# Matching a nanobody to a mixed acidic and nonpolar helical surface

A protein surface that mixes acidic side chains with exposed nonpolar ones sets a binder two tasks at once. Charges must be answered by opposite charges, while the greasy patches between them must be covered by side chains of suitable size and polarity. The target here, a DUF4240 domain-containing protein, presented such a surface to a nanobody. All structures and outcomes below were computed: each verdict reflects how a structure prediction model saw the interface, and none was measured at the bench.

Target sequence: MNTHQFWQLIEAARHQAPDPDDGGDVVRRATSRLAAHPAEEIVATEQVLWDLMADSYGDPLWAAAYVINGGCSDDGFDYFRGWLIAQGREAFERVTADPDALAELPVVRTAAAVGSPLECEEMLTVAWDAHFIATGAPSLTMPPPSGTPSRTPTGTSGSTIAVKWRGGCPA

Starting nanobody: QVQLQESGGGLVQAGGSLRLSCAASGNISSFARIGWYRQAPGKEREFVAGITRFYTLYADSVKGRFTISRDNAKNTVYLQMNSLKPEDTAVYYCAAAESYSSLGYWGQGTQVTVSS

In silico complex, binder last:
């Protein structure tokens, strides 16, 4: 599954979801759809997911997640970007290019007002869950991330993985 | 090392109900994924129902009729099967996978036969 097909999968899942702003419901439907694909396509989706996670990794977006969620650890930023992927390609690309676009999303205003963090850990396991469902025999190791330059935990941002956000936003 | 054992299968008339159990010899709470699969004679094994860390999933053919659950205190996963149809006739298998490992475990299966 390539990046374009992955976004088609997410869009179809969002259309089925009673509340597409809820990342968990989107991911549940996306997992079910992905599990209908051949196992090699499911495994390839892991690389696409982590390419999108790398593409959305940056200090301005992390600062926005910190403000919205009332704090944001390393794991919290991973979960926030999982939620952002669940919002679909247009929202993902717009927010990644300009984090201020988050203010245009009604779900962000509601979450900030009621103190409910925007997180979707479920997105990070979508390929592992779908692979188990499709095969029942998770004896195959998920392939390592490809050597493509677009997927490094921190390579595109110019630091070792860890720009070293020691449990939170850069400070 | 971990062993899964299914029970609760049997012969039942169409429209009836059965409850399958999957008992684990290890700590079932450590599994990130647990599911039921079935294989009818001459067919490939297919997914029936599963539990992940976050949600449950069902095959379309059983949605609304089957319910998966787990009881971590009893180290057991259940499949409640209602409104059974002859096409539900199969050997039912319990499977589980750990959260950080590609290794999985399968039970030996329990026969469910639904007569018209």
């Amino acid at each position: 599954m390539n990046t374009h097909q992955f976004w088609q999968l997410i869009e179809a899942a969002r259309h089925q979801a009673p509340d597409p702003d809820d990342g968990g419901d989107v991911v549940r439907r996306a997992t079910s759809r992905l599990a209908a694909h051949p196992a090699e396509e499911i495994v390839a989706t892991e690389q696409v997911l982590w390419d999108l996670m790398a593409d959305s990794y940056g200090d301005p977006l992390w600062a926005a997640a910190y403000v919205i969620n009332g704090g944001c650890s390393d794991d919290g930023f991973d979960y926030f970007r999982g939620w952002l992927i669940a919002q679909g390609r247009e929202a993902f690309e717009r927010v990644t290019a300009d984090p201020d676009a988050l203010a245009e999303l009604p779900v962000v205003r509601t979450a900030a007002a009621v103190g409910s963090p925007l997180e979707c850990e479920e997105m990070l396991t979508v390929a592992w869950d779908a692979h188990f469902i499709a095969t029942g025999a998770p004896s195959l190791t998920m392939p390592p991330p490809s050597g493509t330059p677009s997927r490094t935990p921190t390579g595109t941002s110019g630091s070792t993985i860890a720009v070293k956000w020691r449990g939170g936003c850069p400070a | 090392q971990v062993q899964l054992q299914e029970s609760g299968g049997g012969l039942v008339q169409a429209g009836g109900s059965l409850r399958l159990s999957c008992a684990a010899s290890g700590n079932i709470s450590s599994f990130a994924r647990i599911g039921w699969y079935r294989q009818a004679p001459g067919k490939e094994r297919e997914f029936v129902a599963g539990i992940t860390r976050f949600y449950t999933l069902y095959a379309d053919s059983v949605k609304g009729r089957f319910t998966i659950s787990r009881d971590n205190a009893k180290n057991t996963v259940y499949l409640q099967m209602n409104s059974l149809k002859p096409e539900d006739t199969a050997v039912y298998y319990c499977a589980a996978a750990e959260s950080y490992s590609s290794l999985g475990y399968w039970g030996q299966g329990t026969q469910v036969t639904v007569s018209s």

Residues are numbered sequentially along each chain as shown. On the target, the site combined acidic Glu46, Glu121, Glu122 and Asp129 with nonpolar Val27, Trp128, Phe132 and Ile133. Basic Arg28 lay among them, and a loop from Gly136 to Leu140 bordered the helices. The nanobody met this surface with its three binding loops (CDR1 to CDR3) and part of its framework. Each trial was compared with the running best, at first the starting design.

## The second loop over the helices

Trial 1 was Tyr55Thr, in CDR2. The binder's Tyr55 lay against target Arg28 and hydrogen-bonded to Thr31. The Tyr55Thr change was predicted to hurt binding badly, and the model could not settle on a placement for the complex. Threonine keeps a hydroxyl but is much smaller, so lost coverage of the helix is a likely cause.

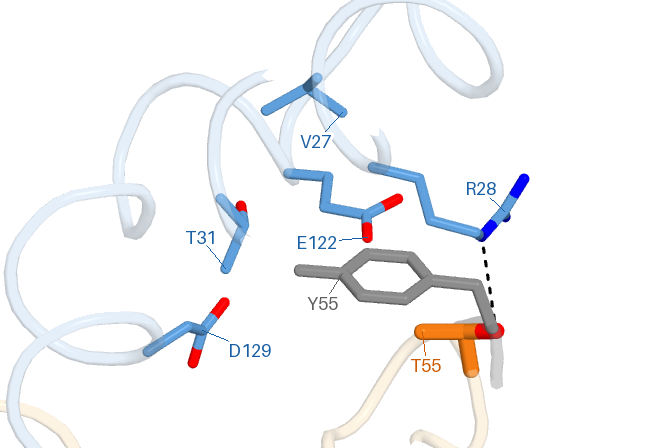
Tyr55Thr beside target residues Arg28 and Thr31, with the old side chain in gray, the new one in orange and the target's residues in blue. Dashes in these pictures mark polar contacts in a single prediction; the discussion ignores those that don't recur across predictions.

Trial 2 joined Thr52Tyr in CDR2 to Ala95Ile in CDR3. Binder Thr52 rested on target Asp129, and Ala95 on Phe132. The grip of the Thr52Tyr/Ala95Ile variant on the target was predicted to loosen greatly, with no dependable arrangement found. Both replacements are bulkier, so crowding is plausible, but the two effects were not separated.

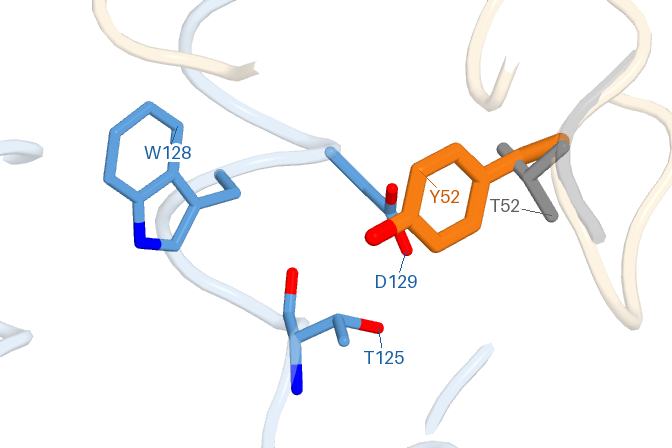
Thr52Tyr, laid onto the earlier design's pose, near target residues Thr125, Trp128 and Asp129.

Trial 3 was Leu57Glu, at the far end of CDR2, where the binder's leucine covered target Arg28 and Ile133. With Leu57Glu in place, the binder was predicted to underperform the running best by a wide margin, and its placement became uncertain. A charged side chain is probably a poor partner for nonpolar Ile133, even with Arg28 nearby.

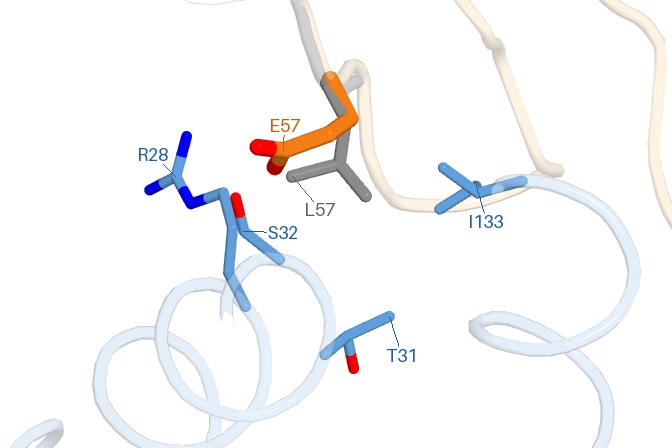
Leu57Glu, laid onto the earlier design's pose, near target residues Arg28 and Ile133.

Trial 4 was Phe54Glu. Binder Phe54 sat against target Glu121 and Glu122. In the presence of Phe54Glu, predicted binding to the target appeared greatly diminished, again without a trustworthy pose. Repulsion between the new acid and the two target glutamates is the likely reason.

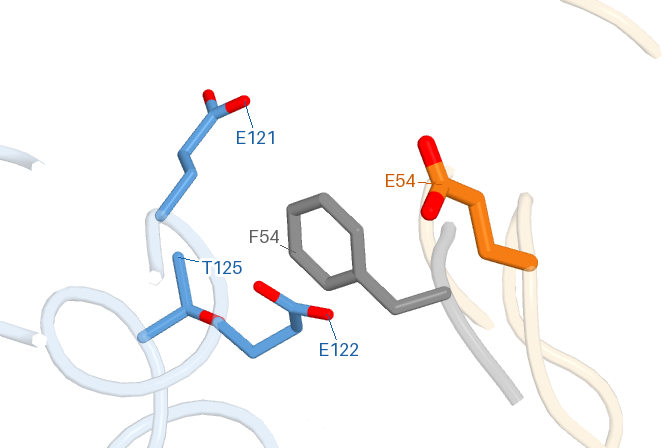
Phe54Glu, laid onto the earlier design's pose, near target residues Glu121 and Glu122.

Trial 5 was Thr56Tyr, at a CDR2 position that only grazed target Arg28. The variant was built from the running best; toward the target, it was predicted to be the weaker binder. The pose moved. Tyr56 reached Arg166 and formed a backbone-to-backbone hydrogen bond with Lys164, but the binder's Tyr55 lost its bond to Thr31, Leu57 left Arg28, and Trp106 lost its bond to the Gly136 backbone. The larger side chain may have bought its contacts at the expense of these.

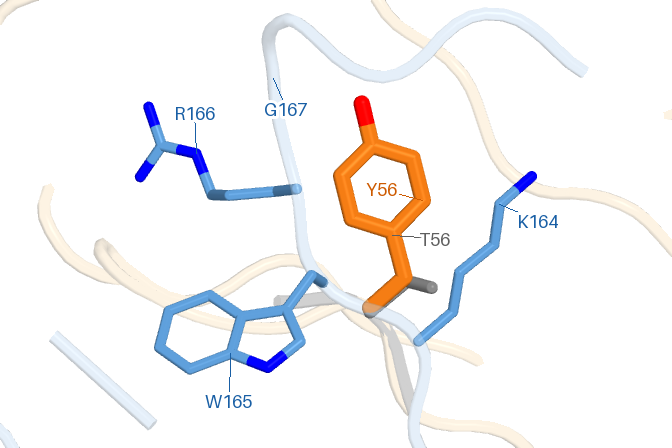
Thr56Tyr in the new pose, with the old binder laid onto it, near target residues Lys164 and Arg166.

Trial 6 returned to the starting tyrosine with Tyr55Pro, again replacing the contacts to target Arg28 and Thr31. Tyr55Pro was predicted to leave a much weaker binder, with no reliable placement. Proline is smaller and stiffens the backbone, either of which could disturb this loop.

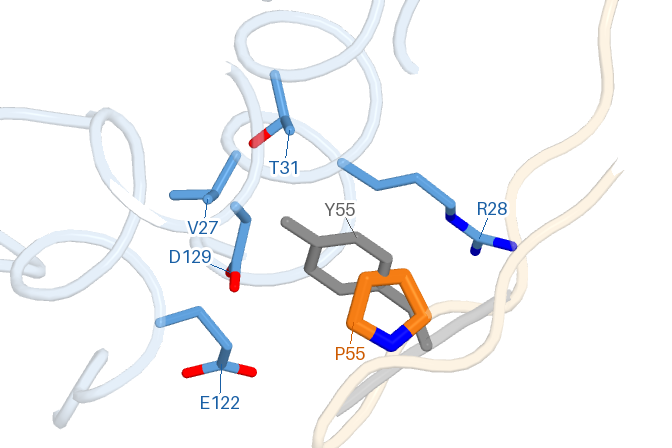
Tyr55Pro, laid onto the earlier design's pose, near target residues Arg28 and Thr31.

## The third loop and the base of the first

Trial 7 was Ser101Gly, in CDR3, where the binder's serine made only marginal contact with target Trp128. The Ser101Gly change was predicted to help binding, and it was carried forward. Gly101 touched Trp128 no more than serine had, but the pose shifted: framework Tyr37 now hydrogen-bonded to the Gly136 backbone and lay on Pro138, while Phe47 moved from Ile133 to Gly136. The smaller residue may have permitted this shift, though the contacts do not prove it.

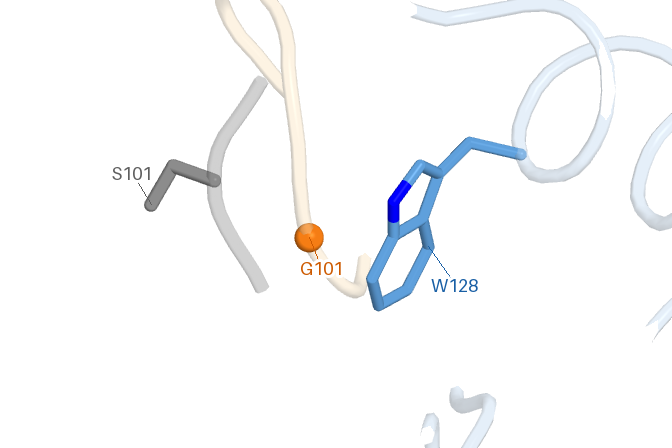
Ser101Gly in the new pose, with the old binder laid onto it, near target residue Trp128.

Trial 8 combined Tyr100Arg and Ser102Glu, both in CDR3. Binder Tyr100 lay among target Trp50, Leu124, Thr125 and Trp128; Ser102 touched Ser139 and hydrogen-bonded to the Leu140 backbone. The grip of the Tyr100Arg/Ser102Glu variant was predicted neither to tighten nor to loosen appreciably, and the running best stood. Arg100 kept its predecessor's contacts and added a salt bridge to Glu46, while Glu102 kept only Ser139. A gain from one mutation may have hidden a cost from the other.

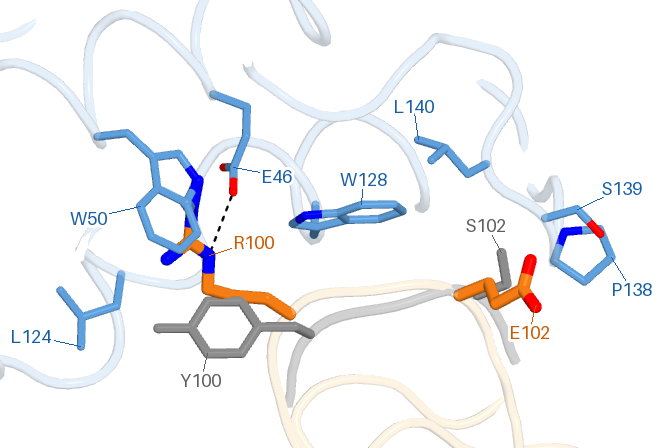
Tyr100Arg and Ser102Glu near target residues Glu46, Trp128 and Ser139.

Trial 9 paired Thr52Ser in CDR2 with Ser102Ile in CDR3. Binder Thr52 now touched target Phe132 and Ile133, while Ser102 held Ser139 and the Leu140 backbone. With Thr52Ser/Ser102Ile in place, the binder was predicted to fall far short of the running best, and no pose could be trusted. Isoleucine cannot replace serine's polar contact, a possible cause, but the pair was not separated.

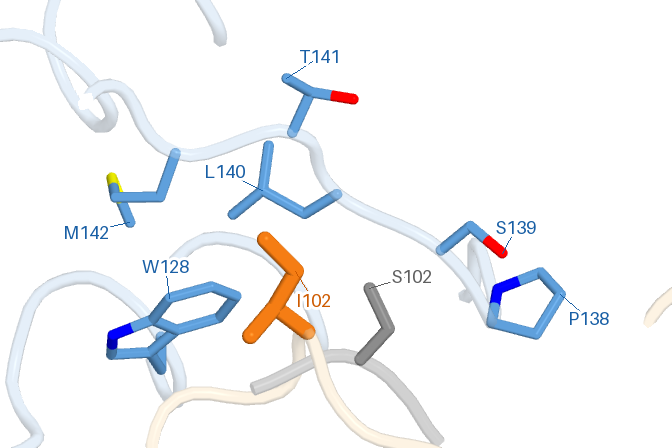
Ser102Ile, laid onto the earlier design's pose, near target residues Ser139 and Leu140.

Trial 10 was Arg33Lys, in CDR1. Binder Arg33 formed a salt bridge with target Asp129 and lay against Trp128 and Phe132. In the presence of Arg33Lys, predicted binding appeared greatly diminished, and the placement was lost. Since both residues are positively charged, charge alone seems insufficient; arginine's larger head group may matter.

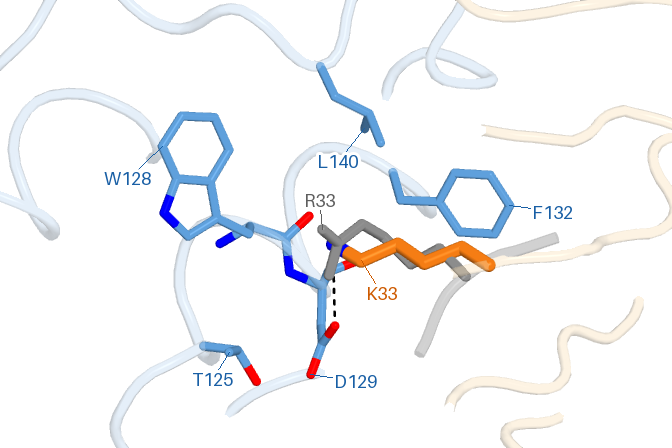
Arg33Lys near target residues Trp128, Asp129 and Phe132.

Trial 11 was Ser99Gly, in CDR3, where the serine brushed target Glu121 and Thr125. The variant was built from the running best; toward the target, it was predicted to be much the weaker binder, with no settled pose. Such slight contacts do not explain so large a loss.

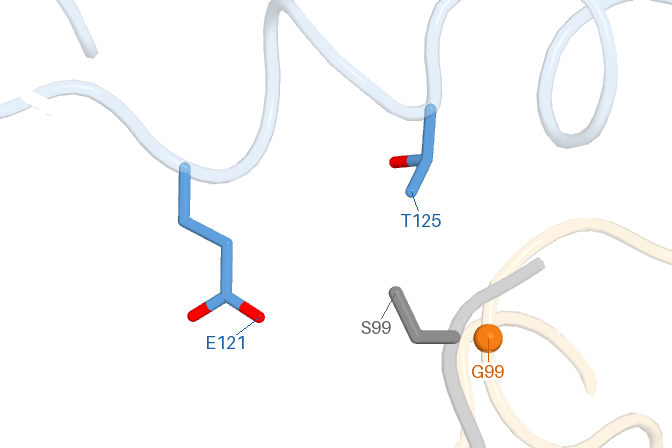
Ser99Gly, laid onto the earlier design's pose, near target residues Glu121 and Thr125.

## The second loop in its shifted pose

Trial 12 was Tyr55Leu. In the running best, binder Tyr55 hydrogen-bonded to the backbone of target Arg28 and covered Arg28, Ser32 and Ile133. Tyr55Leu was predicted to leave a much weaker binder. Leu55 touched Arg28 and Thr31, the pose shifted, and the binder's Leu57 lost Phe132. The polar contact was gone, but the remaining contacts do not fully account for the size of the loss.

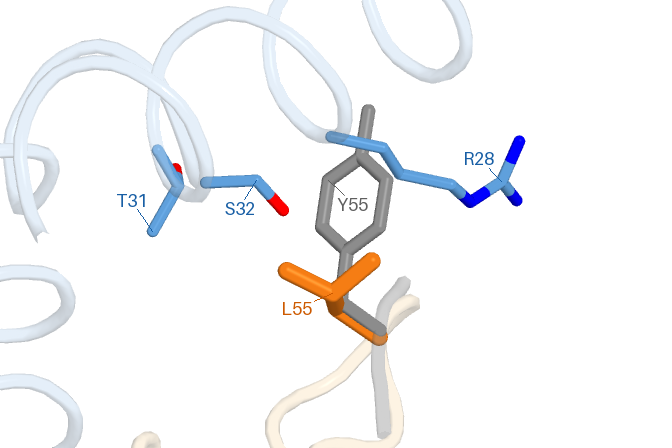
Tyr55Leu in the new pose, with the old binder laid onto it, near target residues Arg28, Thr31 and Ser32.

Trial 13 joined Thr52Ile to Phe54Lys. Binder Thr52 touched target Phe132 and Ile133; Phe54 covered Val27, Arg28 and Glu122. The Thr52Ile/Phe54Lys change was predicted to hurt binding badly. Ile52 kept its contacts and added Asp129, and Lys54 formed a salt bridge with Glu122 but gave up Val27 and Arg28. Placing lysine near basic Arg28 may have been costly, though the pair was not separated.

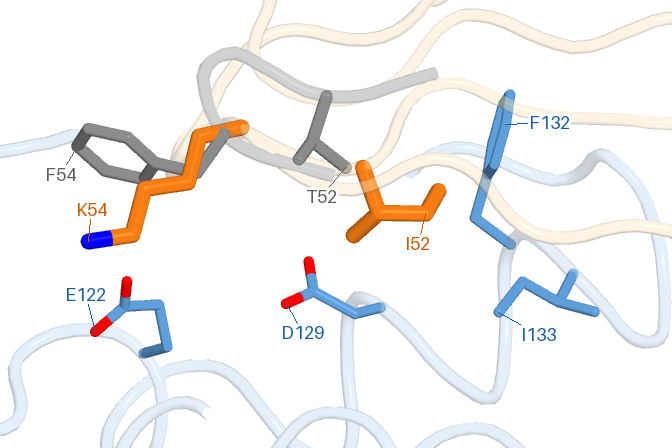
Thr52Ile and Phe54Lys in the new pose, with the old binder laid onto it, near target residues Glu122, Asp129 and Ile133.

Trial 14 was Gly101Glu, at the CDR3 glycine that just reached target Trp128. The grip of the Gly101Glu variant was predicted to loosen. Glu101 found no lasting partner on the target, and as the pose shifted, the binder's Tyr37 left Pro138, Phe47 left Gly136 and Thr52 left Phe132. The added bulk or charge probably did not suit this spot.

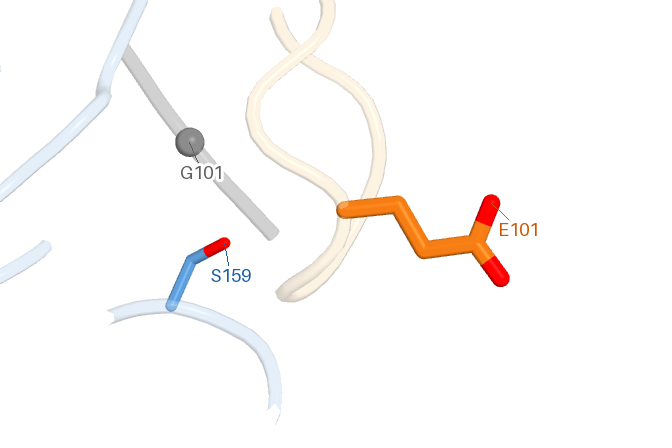
Gly101Glu in the new pose, with the old binder laid onto it, near target residue Ser159.

## Loops changed together

Trial 15 combined Leu57Thr in CDR2 with Tyr100Arg in CDR3. Binder Leu57 covered target Phe132 and Ile133, and Tyr100 lay among Trp50, Leu124, Thr125 and Trp128. With Leu57Thr/Tyr100Arg in place, the binder was predicted to outbind the running best, and both mutations were carried forward. Thr57 stayed on Ile133 and hydrogen-bonded to its backbone; Arg100 formed a salt bridge with Glu46 and kept Trp50 and Trp128. Opposite charges may have helped at Glu46, but neither mutation can claim the gain alone.

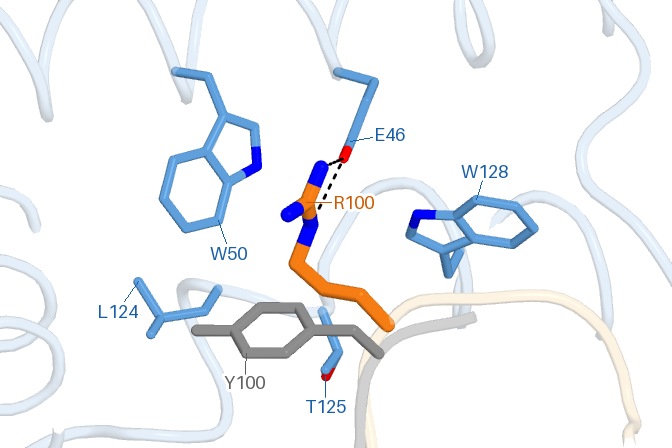
Tyr100Arg in the new pose, with the old binder laid onto it, near target residues Glu46, Trp50 and Trp128.

Trial 16 paired Arg33Lys in CDR1 with Tyr55Lys in CDR2. Binder Arg33 held target Asp129 through a salt bridge and touched Trp128 and Phe132; Tyr55 bonded to the Arg28 backbone and covered Arg28, Thr31, Ser32 and Ile133. In the presence of Arg33Lys/Tyr55Lys, predicted binding appeared greatly diminished, and no firm pose emerged. Lysine beside Arg28 invites repulsion, but Arg33Lys had already failed alone in prediction.

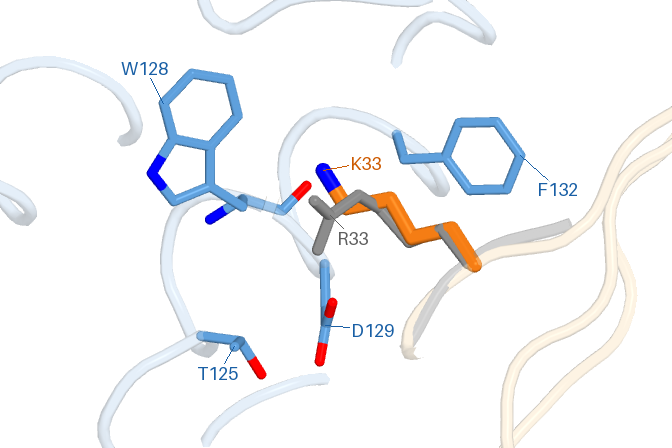
Arg33Lys, laid onto the earlier design's pose, near target residues Trp128, Asp129 and Phe132.

Trial 17 joined Phe54Leu and Tyr55Leu. Binder Phe54 rested on target Val27, Arg28 and Glu122, while Tyr55 had the contacts just described. The variant was built from the running best; toward the target, it was predicted to be the stronger binder, and both leucines were carried forward. Leu54 kept all three contacts, and its backbone hydrogen-bonded to Arg28; Leu55 retained Arg28, Thr31 and Ile133. Nonpolar leucines plausibly suit Val27 and Ile133. Tyr55Leu had failed alone in an earlier background, so its effect appears to depend on context.

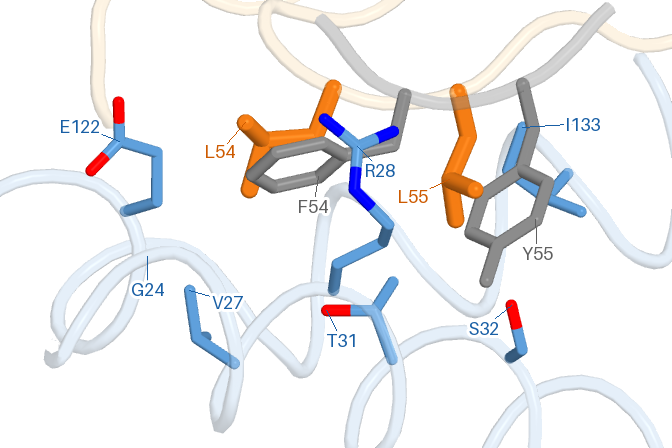
Phe54Leu and Tyr55Leu near target residues Val27, Arg28, Glu122 and Ile133.

Trial 18 combined Gly35Trp in CDR1 with Leu55Thr in CDR2. Binder Gly35 scarcely met target Phe132, while Leu55 covered Arg28, Thr31 and Ile133. Gly35Trp/Leu55Thr was predicted to leave a much weaker binder, with no dependable placement. Tryptophan's bulk and threonine's smaller nonpolar surface are both plausible causes, and they were not separated.

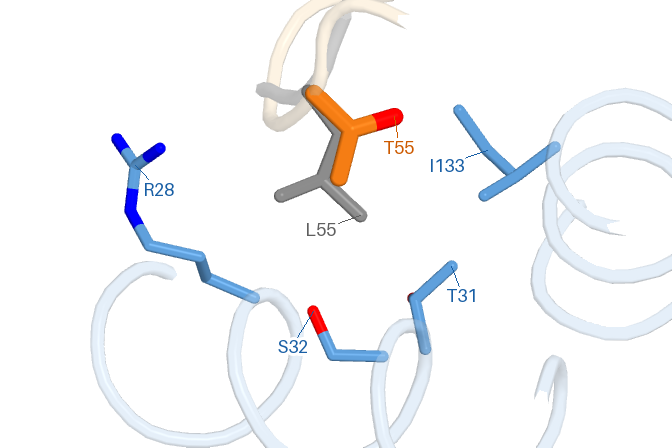
Leu55Thr, laid onto the earlier design's pose, near target residues Arg28, Thr31 and Ile133.

The overall best was therefore the trial 17 design, carrying Ser101Gly, Leu57Thr, Tyr100Arg, Phe54Leu and Tyr55Leu. It was predicted to bind far better than the starting design, with a confidently modelled interface.

Final nanobody: QVQLQESGGGLVQAGGSLRLSCAASGNISSFARIGWYRQAPGKEREFVAGITRLLTTYADSVKGRFTISRDNAKNTVYLQMNSLKPEDTAVYYCAAAESRGSLGYWGQGTQVTVSS

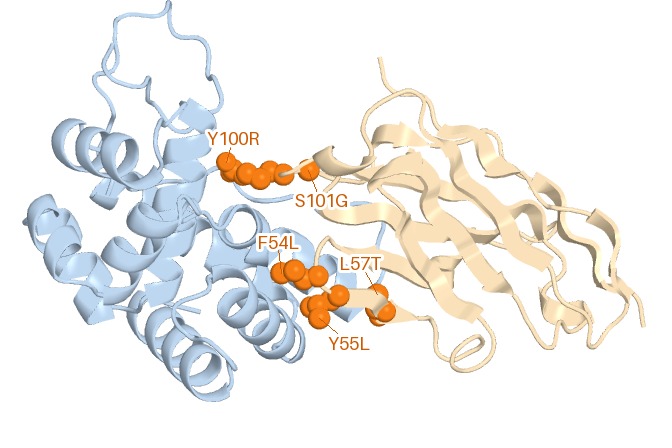
The whole final complex, with the target in pale blue, the binder in pale orange and the side chains that differ from the start as orange spheres.

## What this target wants from a binder

The predictions favor arginine at binder position 33, facing target Asp129, Trp128 and Phe132; lysine failed there both alone and in company. They also favor a positive charge at position 100, opposite Glu46, though Tyr100Arg was only tried with partners and brought no net gain beside Ser102Glu.

Along CDR2, position 54 favors a nonpolar side chain over Val27 and Arg28. Glutamate fared badly there, as did lysine when paired with Thr52Ile. Position 55 needs enough bulk to cover Arg28 and its neighbours: threonine and proline did poorly, while leucine succeeded only alongside Leu54 in the later background. Position 57 should meet Ile133 without a negative charge, and threonine served in combination.

In CDR3, glycine is favored at 101 over serine or glutamate, whereas Ser99 is best kept, for reasons the contacts leave open. Ser102 reaches Ser139 and the Leu140 loop; isoleucine there coincided with a large loss, but in a pair. Bulk at Thr56 is best avoided. Thr52, Ala95 and Gly35 were changed only in combinations, so keeping them is the cautious choice rather than a proven need. Framework Tyr37 and Phe47 also carry contacts, to the Gly136–Pro138 loop and Phe132, but were never themselves changed.